Mutational analysis of a minibinder against a Bacillus spore coat protein

A site that combines an open β-strand edge, hydrophobic helical surface and charged flanks asks a binder to satisfy backbone hydrogen bonds and fit several kinds of side chain at once. The target here, a spore coat protein from an unclassified Bacillus, poses this problem to an 83-residue minibinder. All structures and binding outcomes below are computed, not measured.

Target sequence: MYPSYPNDQSYPLYPGYSRGQGRGPQLYRSEYAPIDISLFSSSVHTFQLLMQQSRILLERLRDPAFEKQLMGFAQQGKQSEVDLLIRAIGLQVPVKTTFTPSEIIFSLRDSVSECCILTFAIRWGN

Starting binder: DKEKEKKNKSFTLYMYVDKDDDNKYYLEEVSIRFGDIELRKEYRGKEKKENFDFTKVWDEATEEADEAMKEMKEKLKEKKKKQ

In silico complex, binder last:
Amino acid sequence: MYPSYPNDQSYPLYPGYSRGQGRGPQLYRSEYAPIDISLFSSSVHTFQLLMQQSRILLERLRDPAFEKQLMGFAQQGKQSEVDLLIRAIGLQVPVKTTFTPSEIIFSLRDSVSECCILTFAIRWGN
Amino acid sequence: DKEKEKKNKSFTLYMYVDKDDDNKYYLEEVSIRFGDIELRKEYRGKEKKENFDFTKVWDEATEEADEAMKEMKEKLKEKKKKQ
Repeated sequence: MYPSYPNDQSYPLYPGYSRGQGRGPQLYRSEYAPIDISLFSSSVHTFQLLMQQSRILLERLRDPAFEKQLMGFAQQGKQSEVDLLIRAIGLQVPVKTTFTPSEIIFSLRDSVSECCILTFAIRWGN
Repeated sequence: DKEKEKKNKSFTLYMYVDKDDDNKYYLEEVSIRFGDIELRKEYRGKEKKENFDFTKVWDEATEEADEAMKEMKEKLKEKKKKQ
């Protein structure tokens, strides 16, 4: 193989870079594509809808019976039953639901827009 | 439009919330990403606060997301390059 990288021609990335001049969250010189401010501005409306819809979803999760049913199906790996419960909430946007042993993750997306995903994760069992 | 353009210009909003056994929710992180810019706010651990009302926790998360979106808009307008 090869040794490690310090003698590579590439520059190492960063370990101590954050203490430099920057401030706040800068990023990193990666050149971002020219940002389409109008796309971002129109996306704000979409995100507000997605946040409103996710609030409805969370309110249903406050119902202990619904939560138990949902978590039971998720822990049994019954994706179709989970999807049916989520669809029965009647949100105005599609919801993709995935789950791991310790969290459930919802991804909400406007039915028309391809720009914007709200991912919302709840970890349980703390 | 085109598939490539979609890959380059997606917005992702993450909200990460812990739920405890008492049905109380604690906001852990809000972040927004567009292209290669990410603005992220993490809350100091799971500091338990008087925000045990789920609606109030969600309202706080929404406000943080709105503030992050405003900040992202300003950064996009500035085009500020470090250096």

Initially, strand 1 of the binder pairs with target residues C115 to R123, while helix 2 lies against the target's helical surface. Each variant is built on and compared with the template, the best design up to that point. Target residues are labelled as such; all others belong to the binder.

1. The D18I+G35S variant, modelled with the target, seems no different as a binder. D18 on strand 1 forms a salt bridge with target R123, which isoleucine only grazes, and loop position 35 makes no lasting contact either way. That salt bridge appears dispensable, and the starting design remains the template.

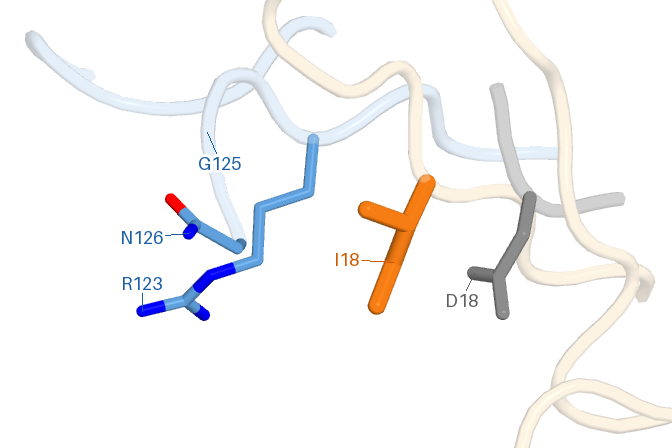
D18I near target R123, G125 and N126, with the old side chain gray, the new one orange and target residues blue. Only one of the repeated predictions is pictured each time, with dashes for its possible hydrogen bonds; only those that persist from model to model count as bonds in the text.

2. For F11Y+D18Y, predicted affinity is higher than the template's. On strand 1, Y11 keeps the contacts of phenylalanine with target F40, S43 and F47. Y18 gives up the salt bridge but lies against target R123, W124 and G125. This broader aromatic contact may explain the gain, although neither mutation is tested alone. Both are carried forward.

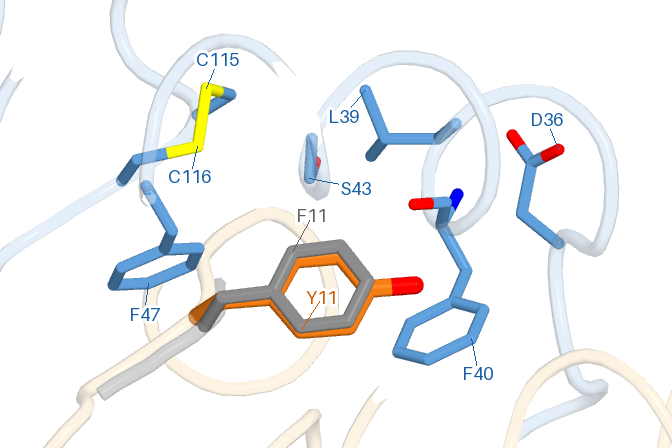
F11Y beside target F40, S43 and F47.

3. The binder is changed by Y16D+K19P, and severe impairment of binding is predicted. In the template, Y16 touches target A121 and R123, while K19 pairs with target E67 and forms a backbone hydrogen bond with target R123. The variant cannot be placed reliably and is dropped. Proline lacks an amide hydrogen and aspartate is a poor strand former, so either could undermine the pairing.

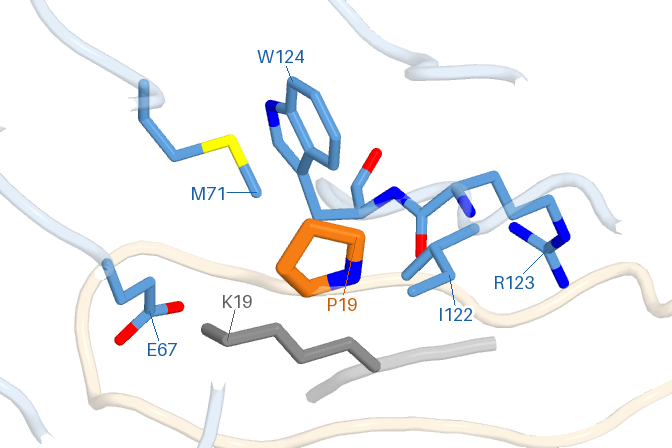
K19P overlaid on the template's pose, near target E67, I122 and R123.

4. The main prediction for L13P+E28H+D59N is that it greatly weakens the interaction. L13 normally bonds to the backbone of target I117 and T119 and nestles against target F47, M51 and L118. E28 (strand 2) and D59 (helix 2) form salt bridges with target R123 and R55, respectively. No dependable complex emerges, and the template stands. A mid-strand proline is a likely cause, but removing the acids may contribute.

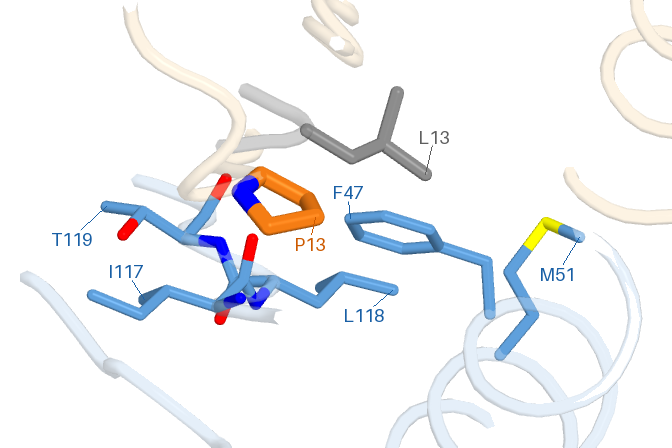
L13P overlaid on the template's pose, near target F47, M51 and L118.

5. Modelled in the complex, Y11R+V17I appears to be a stronger binder. R11 leaves target F40, hydrogen-bonds to target S43 and reaches target L39, C115 and C116, plausibly because it combines a long aliphatic stem with a polar tip. I17 keeps valine's backbone bonds. As the binder shifts, I32 and F34 meet target F40 and K9 pairs with target D36. Both mutations enter the template.

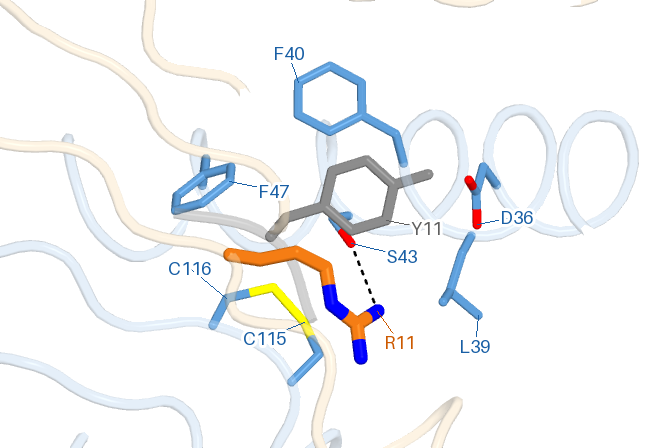
Y11R among target L39, S43, F47, C115 and C116.

6. For A65N+K80V, computed affinity is lower. On helix 2, A65 brushes target M51 and K80 rests on target A33, whereas neither replacement holds a contact. The K9 salt bridge to target D36 also disappears. Asparagine may be too polar for its surroundings and valine too short to reach. Neither is kept.

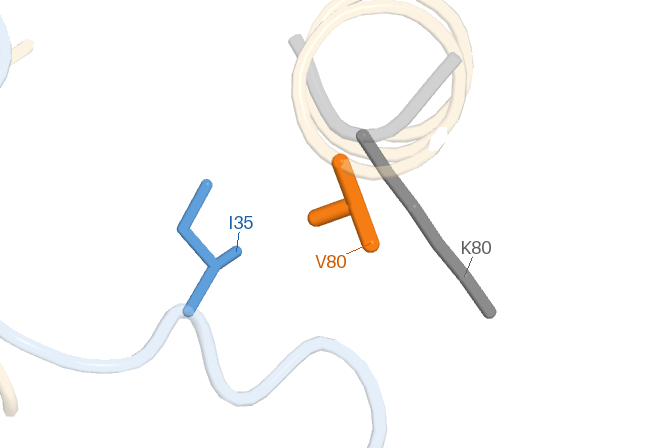
K80V near target I35, with the template superposed on the variant's pose.

7. The template receives M69Y+M72L, and predicted binding suffers. On helix 2, M69 fits against target F40, V44 and F47, and M72 also covers target F40. Both positions disengage in the variant, which is discarded. A rigid tyrosine ring may fit this patch less readily than flexible methionine.

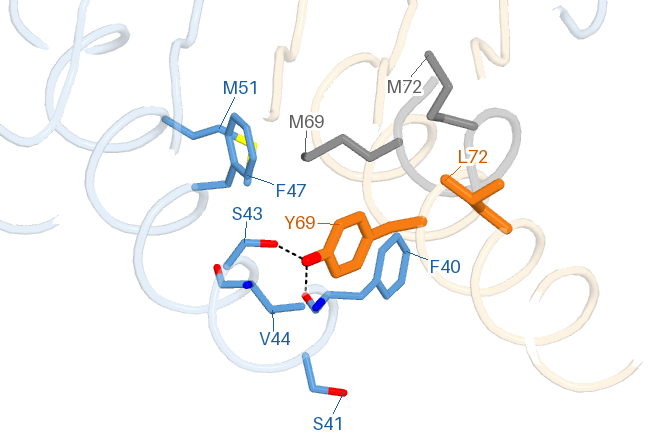
M69Y and M72L facing target F40, V44 and F47.

8. The key point about F34S+M69K is that it weakens the modelled interaction. F34 on strand 2 contacts target D36, L39 and F40, but serine reaches none of them, and K69 loses methionine's hydrophobic contacts. A small polar residue and a charged one seem ill suited to the surface around target F40. The template is retained.

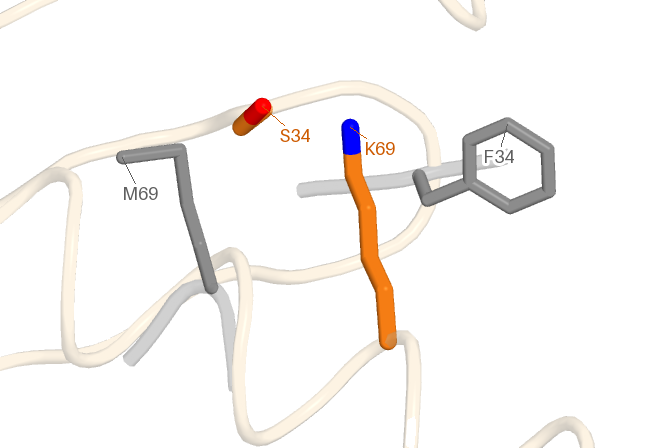
M69K and F34S, with the template superposed on the variant's pose.

9. The L13M+I17W variant, as modelled, seems a weaker binder. M13 has the same partners as leucine, and W17 adds contact with target F120 and I122 while keeping its backbone bonds. However, the binder moves, parting K9 from target D36 and I32 from target F40. Accommodating the new side chains may cost more than it returns, and neither is adopted.

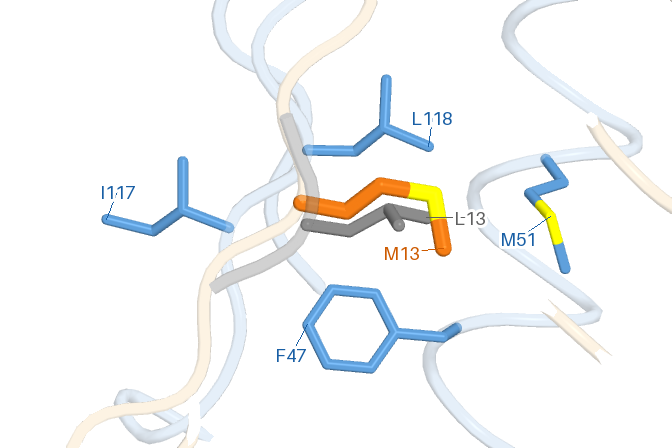
L13M near target F47, M51 and L118, with the template superposed on the variant's pose.

10. For Y16K+E42M+F54I, predicted affinity is much higher. On helix 2, F54 contacts target L58, E59 and R62, whereas I54 sits against target L58 and I122. Its neighbours also engage, D53 with target R62 and T55 with target L58 and E59, suggesting that the smaller residue lets the helix settle. M42 on strand 3 stays off the interface. K16 exchanges target A121 for the like-charged target R123, which is no obvious advantage. The contributions are not separated, and all three are carried forward.

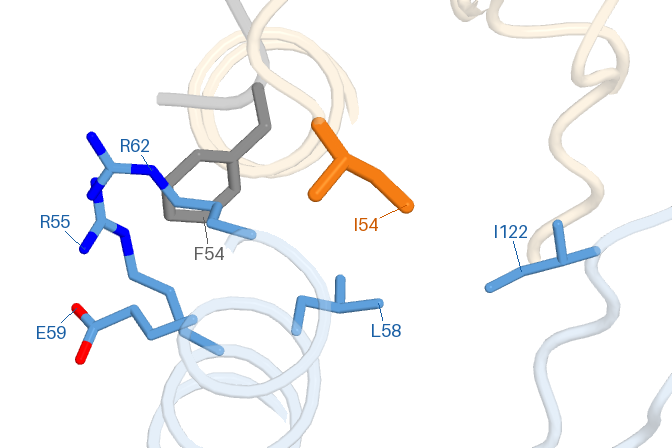
F54I among target L58, E59, R62 and I122.

11. The binder is altered by A65S+L76P, and a large loss of binding is predicted. Position 65 moves from target M51 to target F40, while position 76 loses its hold on target F40. Proline probably distorts helix 2, and serine also favors helices less than alanine does. The template is unchanged.

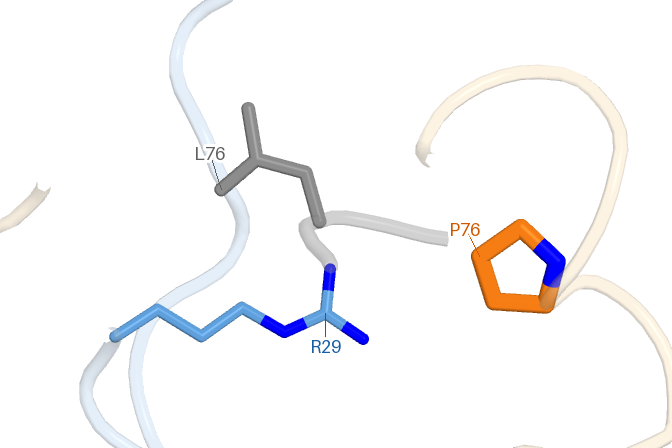
L76P near target R29, with the template superposed on the variant's pose.

12. The expectation for L13I+T55L is that it leaves the interaction about as strong as before. I13 preserves the strand pairing but loses target M51, while L55 adds target R55 to threonine's contacts on helix 2. These changes may offset each other or may each matter little. Neither is adopted.

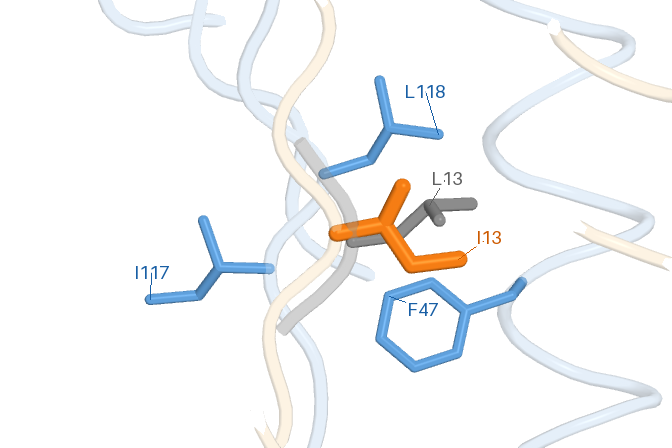
L13I near target F47, I117 and L118, with the template superposed on the variant's pose.

13. In the modelled complex, D66L+M72L binds about as well as the template, which is kept. On helix 2, L66 rests on target Q48 and M51, which aspartate only skims, yet no net benefit follows. L72 maintains contact with target F40. This tolerance points to M69Y as the likelier source of the loss in variant 7, although the templates differ.

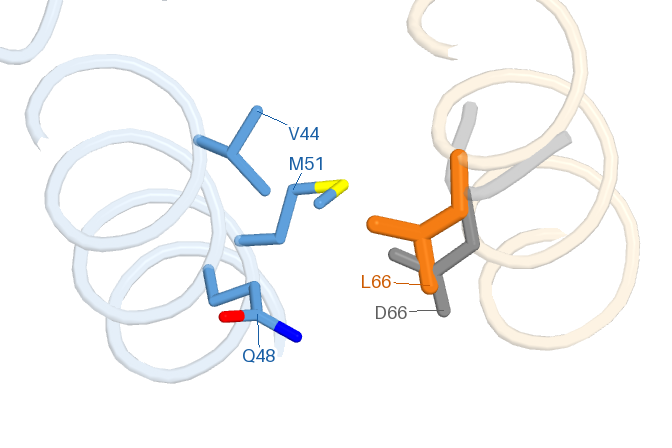
D66L beside target V44, Q48 and M51.

14. For L13I+K19F+E28I, computed affinity falls below the template's. The salt bridges from K19 to target E67 and from E28 to target R123 are removed. Strand 1 also slips by two residues, so that I13 pairs with target C115 and I117 instead of target I117 and T119. Because L13I keeps its register in variant 12, the charged pairs may help to align the strand. The variant is set aside.

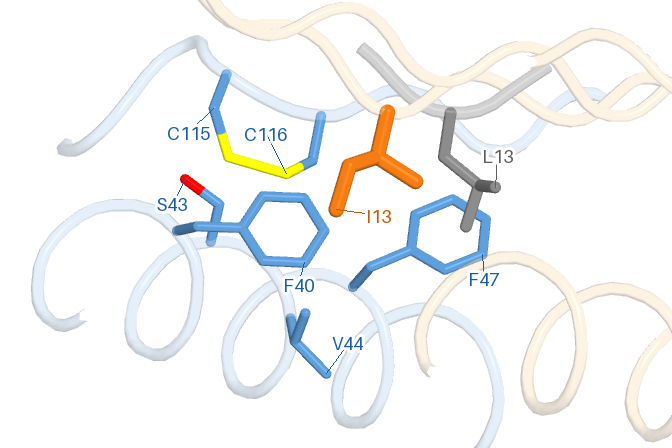
L13I near target S43, V44, F47 and C116, with the template superposed on the variant's pose.

15. The template is modified by K7I+L76M, and predicted binding drops sharply. The binder docks differently, and M76 lacks leucine's contact with target F40. Position 7 on helix 1 has no stable contact before or after, so any part it plays is unexplained. Both mutations are dropped.

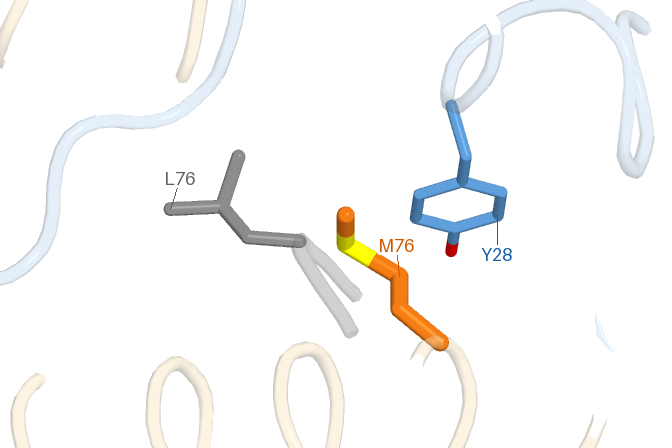
L76M near target Y28, with the template superposed on the variant's pose.

16. The prediction for R11Q+I54L is that it leaves binding essentially unchanged. Q11 preserves the hydrogen bond to target S43, suggesting that a polar tip matters more here than a positive charge. L54 keeps target L58 and trades target I122 for target L61, so either aliphatic residue seems acceptable. The template stands.

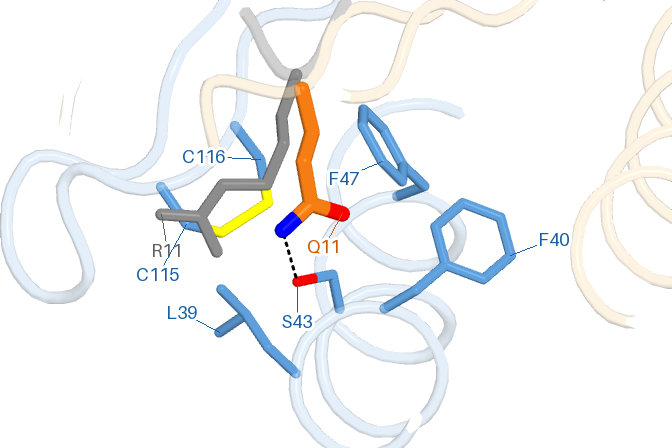
R11Q near target S43, F47 and C116, with the template superposed on the variant's pose.

17. The K7Y+E28D variant, modelled with the target, appears to be a far weaker binder and is not retained. It adopts a different pose, in which the shorter D28 still forms a salt bridge with target R123 but no longer lies along it. Y7, like lysine, makes no persistent contact. These small changes do not explain so large a loss, although variant 15 also replaces K7 and docks differently.

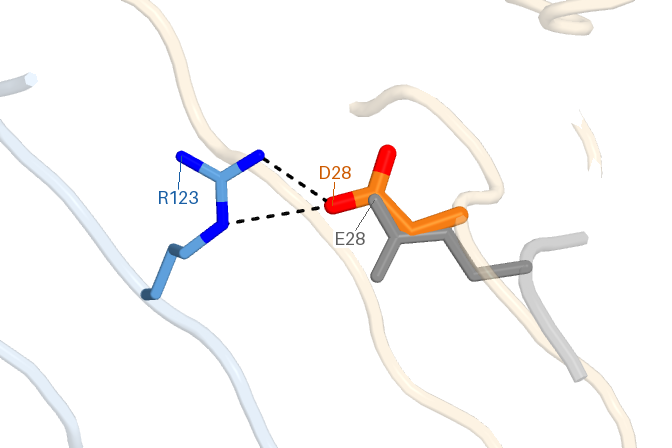
E28D beside target R123, with the template superposed on the variant's pose.

18. For R11L+L76D, expected affinity is lower. L11 contacts target F40, S43, V44 and F47 but cannot supply arginine's side-chain hydrogen bond. D76 leaves target F40 for a salt bridge with target R29. The new contacts apparently fail to compensate for those lost, and the template is kept.

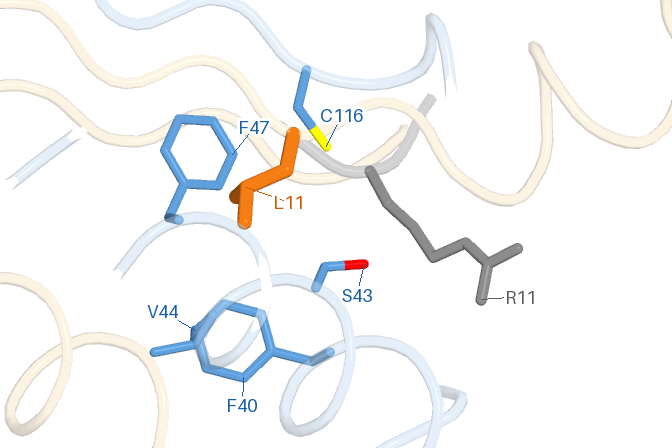
R11L near target F40, S43, V44 and F47, with the template superposed on the variant's pose.

The best design overall is variant 10, which is predicted to bind far better than the starting binder and differs from it by F11R+Y16K+V17I+D18Y+E42M+F54I.

Final binder: DKEKEKKNKSRTLYMKIYKDDDNKYYLEEVSIRFGDIELRKMYRGKEKKENFDITKVWDEATEEADEAMKEMKEKLKEKKKKQ

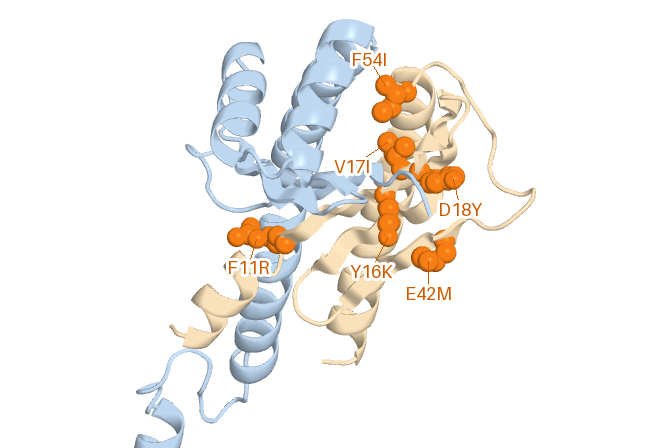
The final complex, with the target pale blue, the binder pale orange and side chains that differ from the start as orange spheres.

Against this target, the predictions favor an unbroken strand from binder positions 11 to 19, paired with the target's strand edge. Its preferred side chains are a long hydrogen-bonding residue at 11 for target S43, leucine or isoleucine at 13 for target F47 and L118, and probably an aromatic at 18 for target R123 and W124. K19 and E28 supply complementary charges for target E67 and R123.

On the helical surface, the predictions favor hydrophobic cover of target F40 by I32, F34, M69, L76 and methionine or leucine at 72. Further along, they favor a branched aliphatic residue at 54 against target L58, beside W58, which contacts the target broadly but is never varied. They disfavor proline in the pairing strand or helix 2, polar replacements at 34, 65, 69 and 76, and possibly tryptophan at 17 or loss of K7. Because the mutations come in groups, these preferences remain inferences, and an added contact need not improve predicted binding when the rest of the interface moves.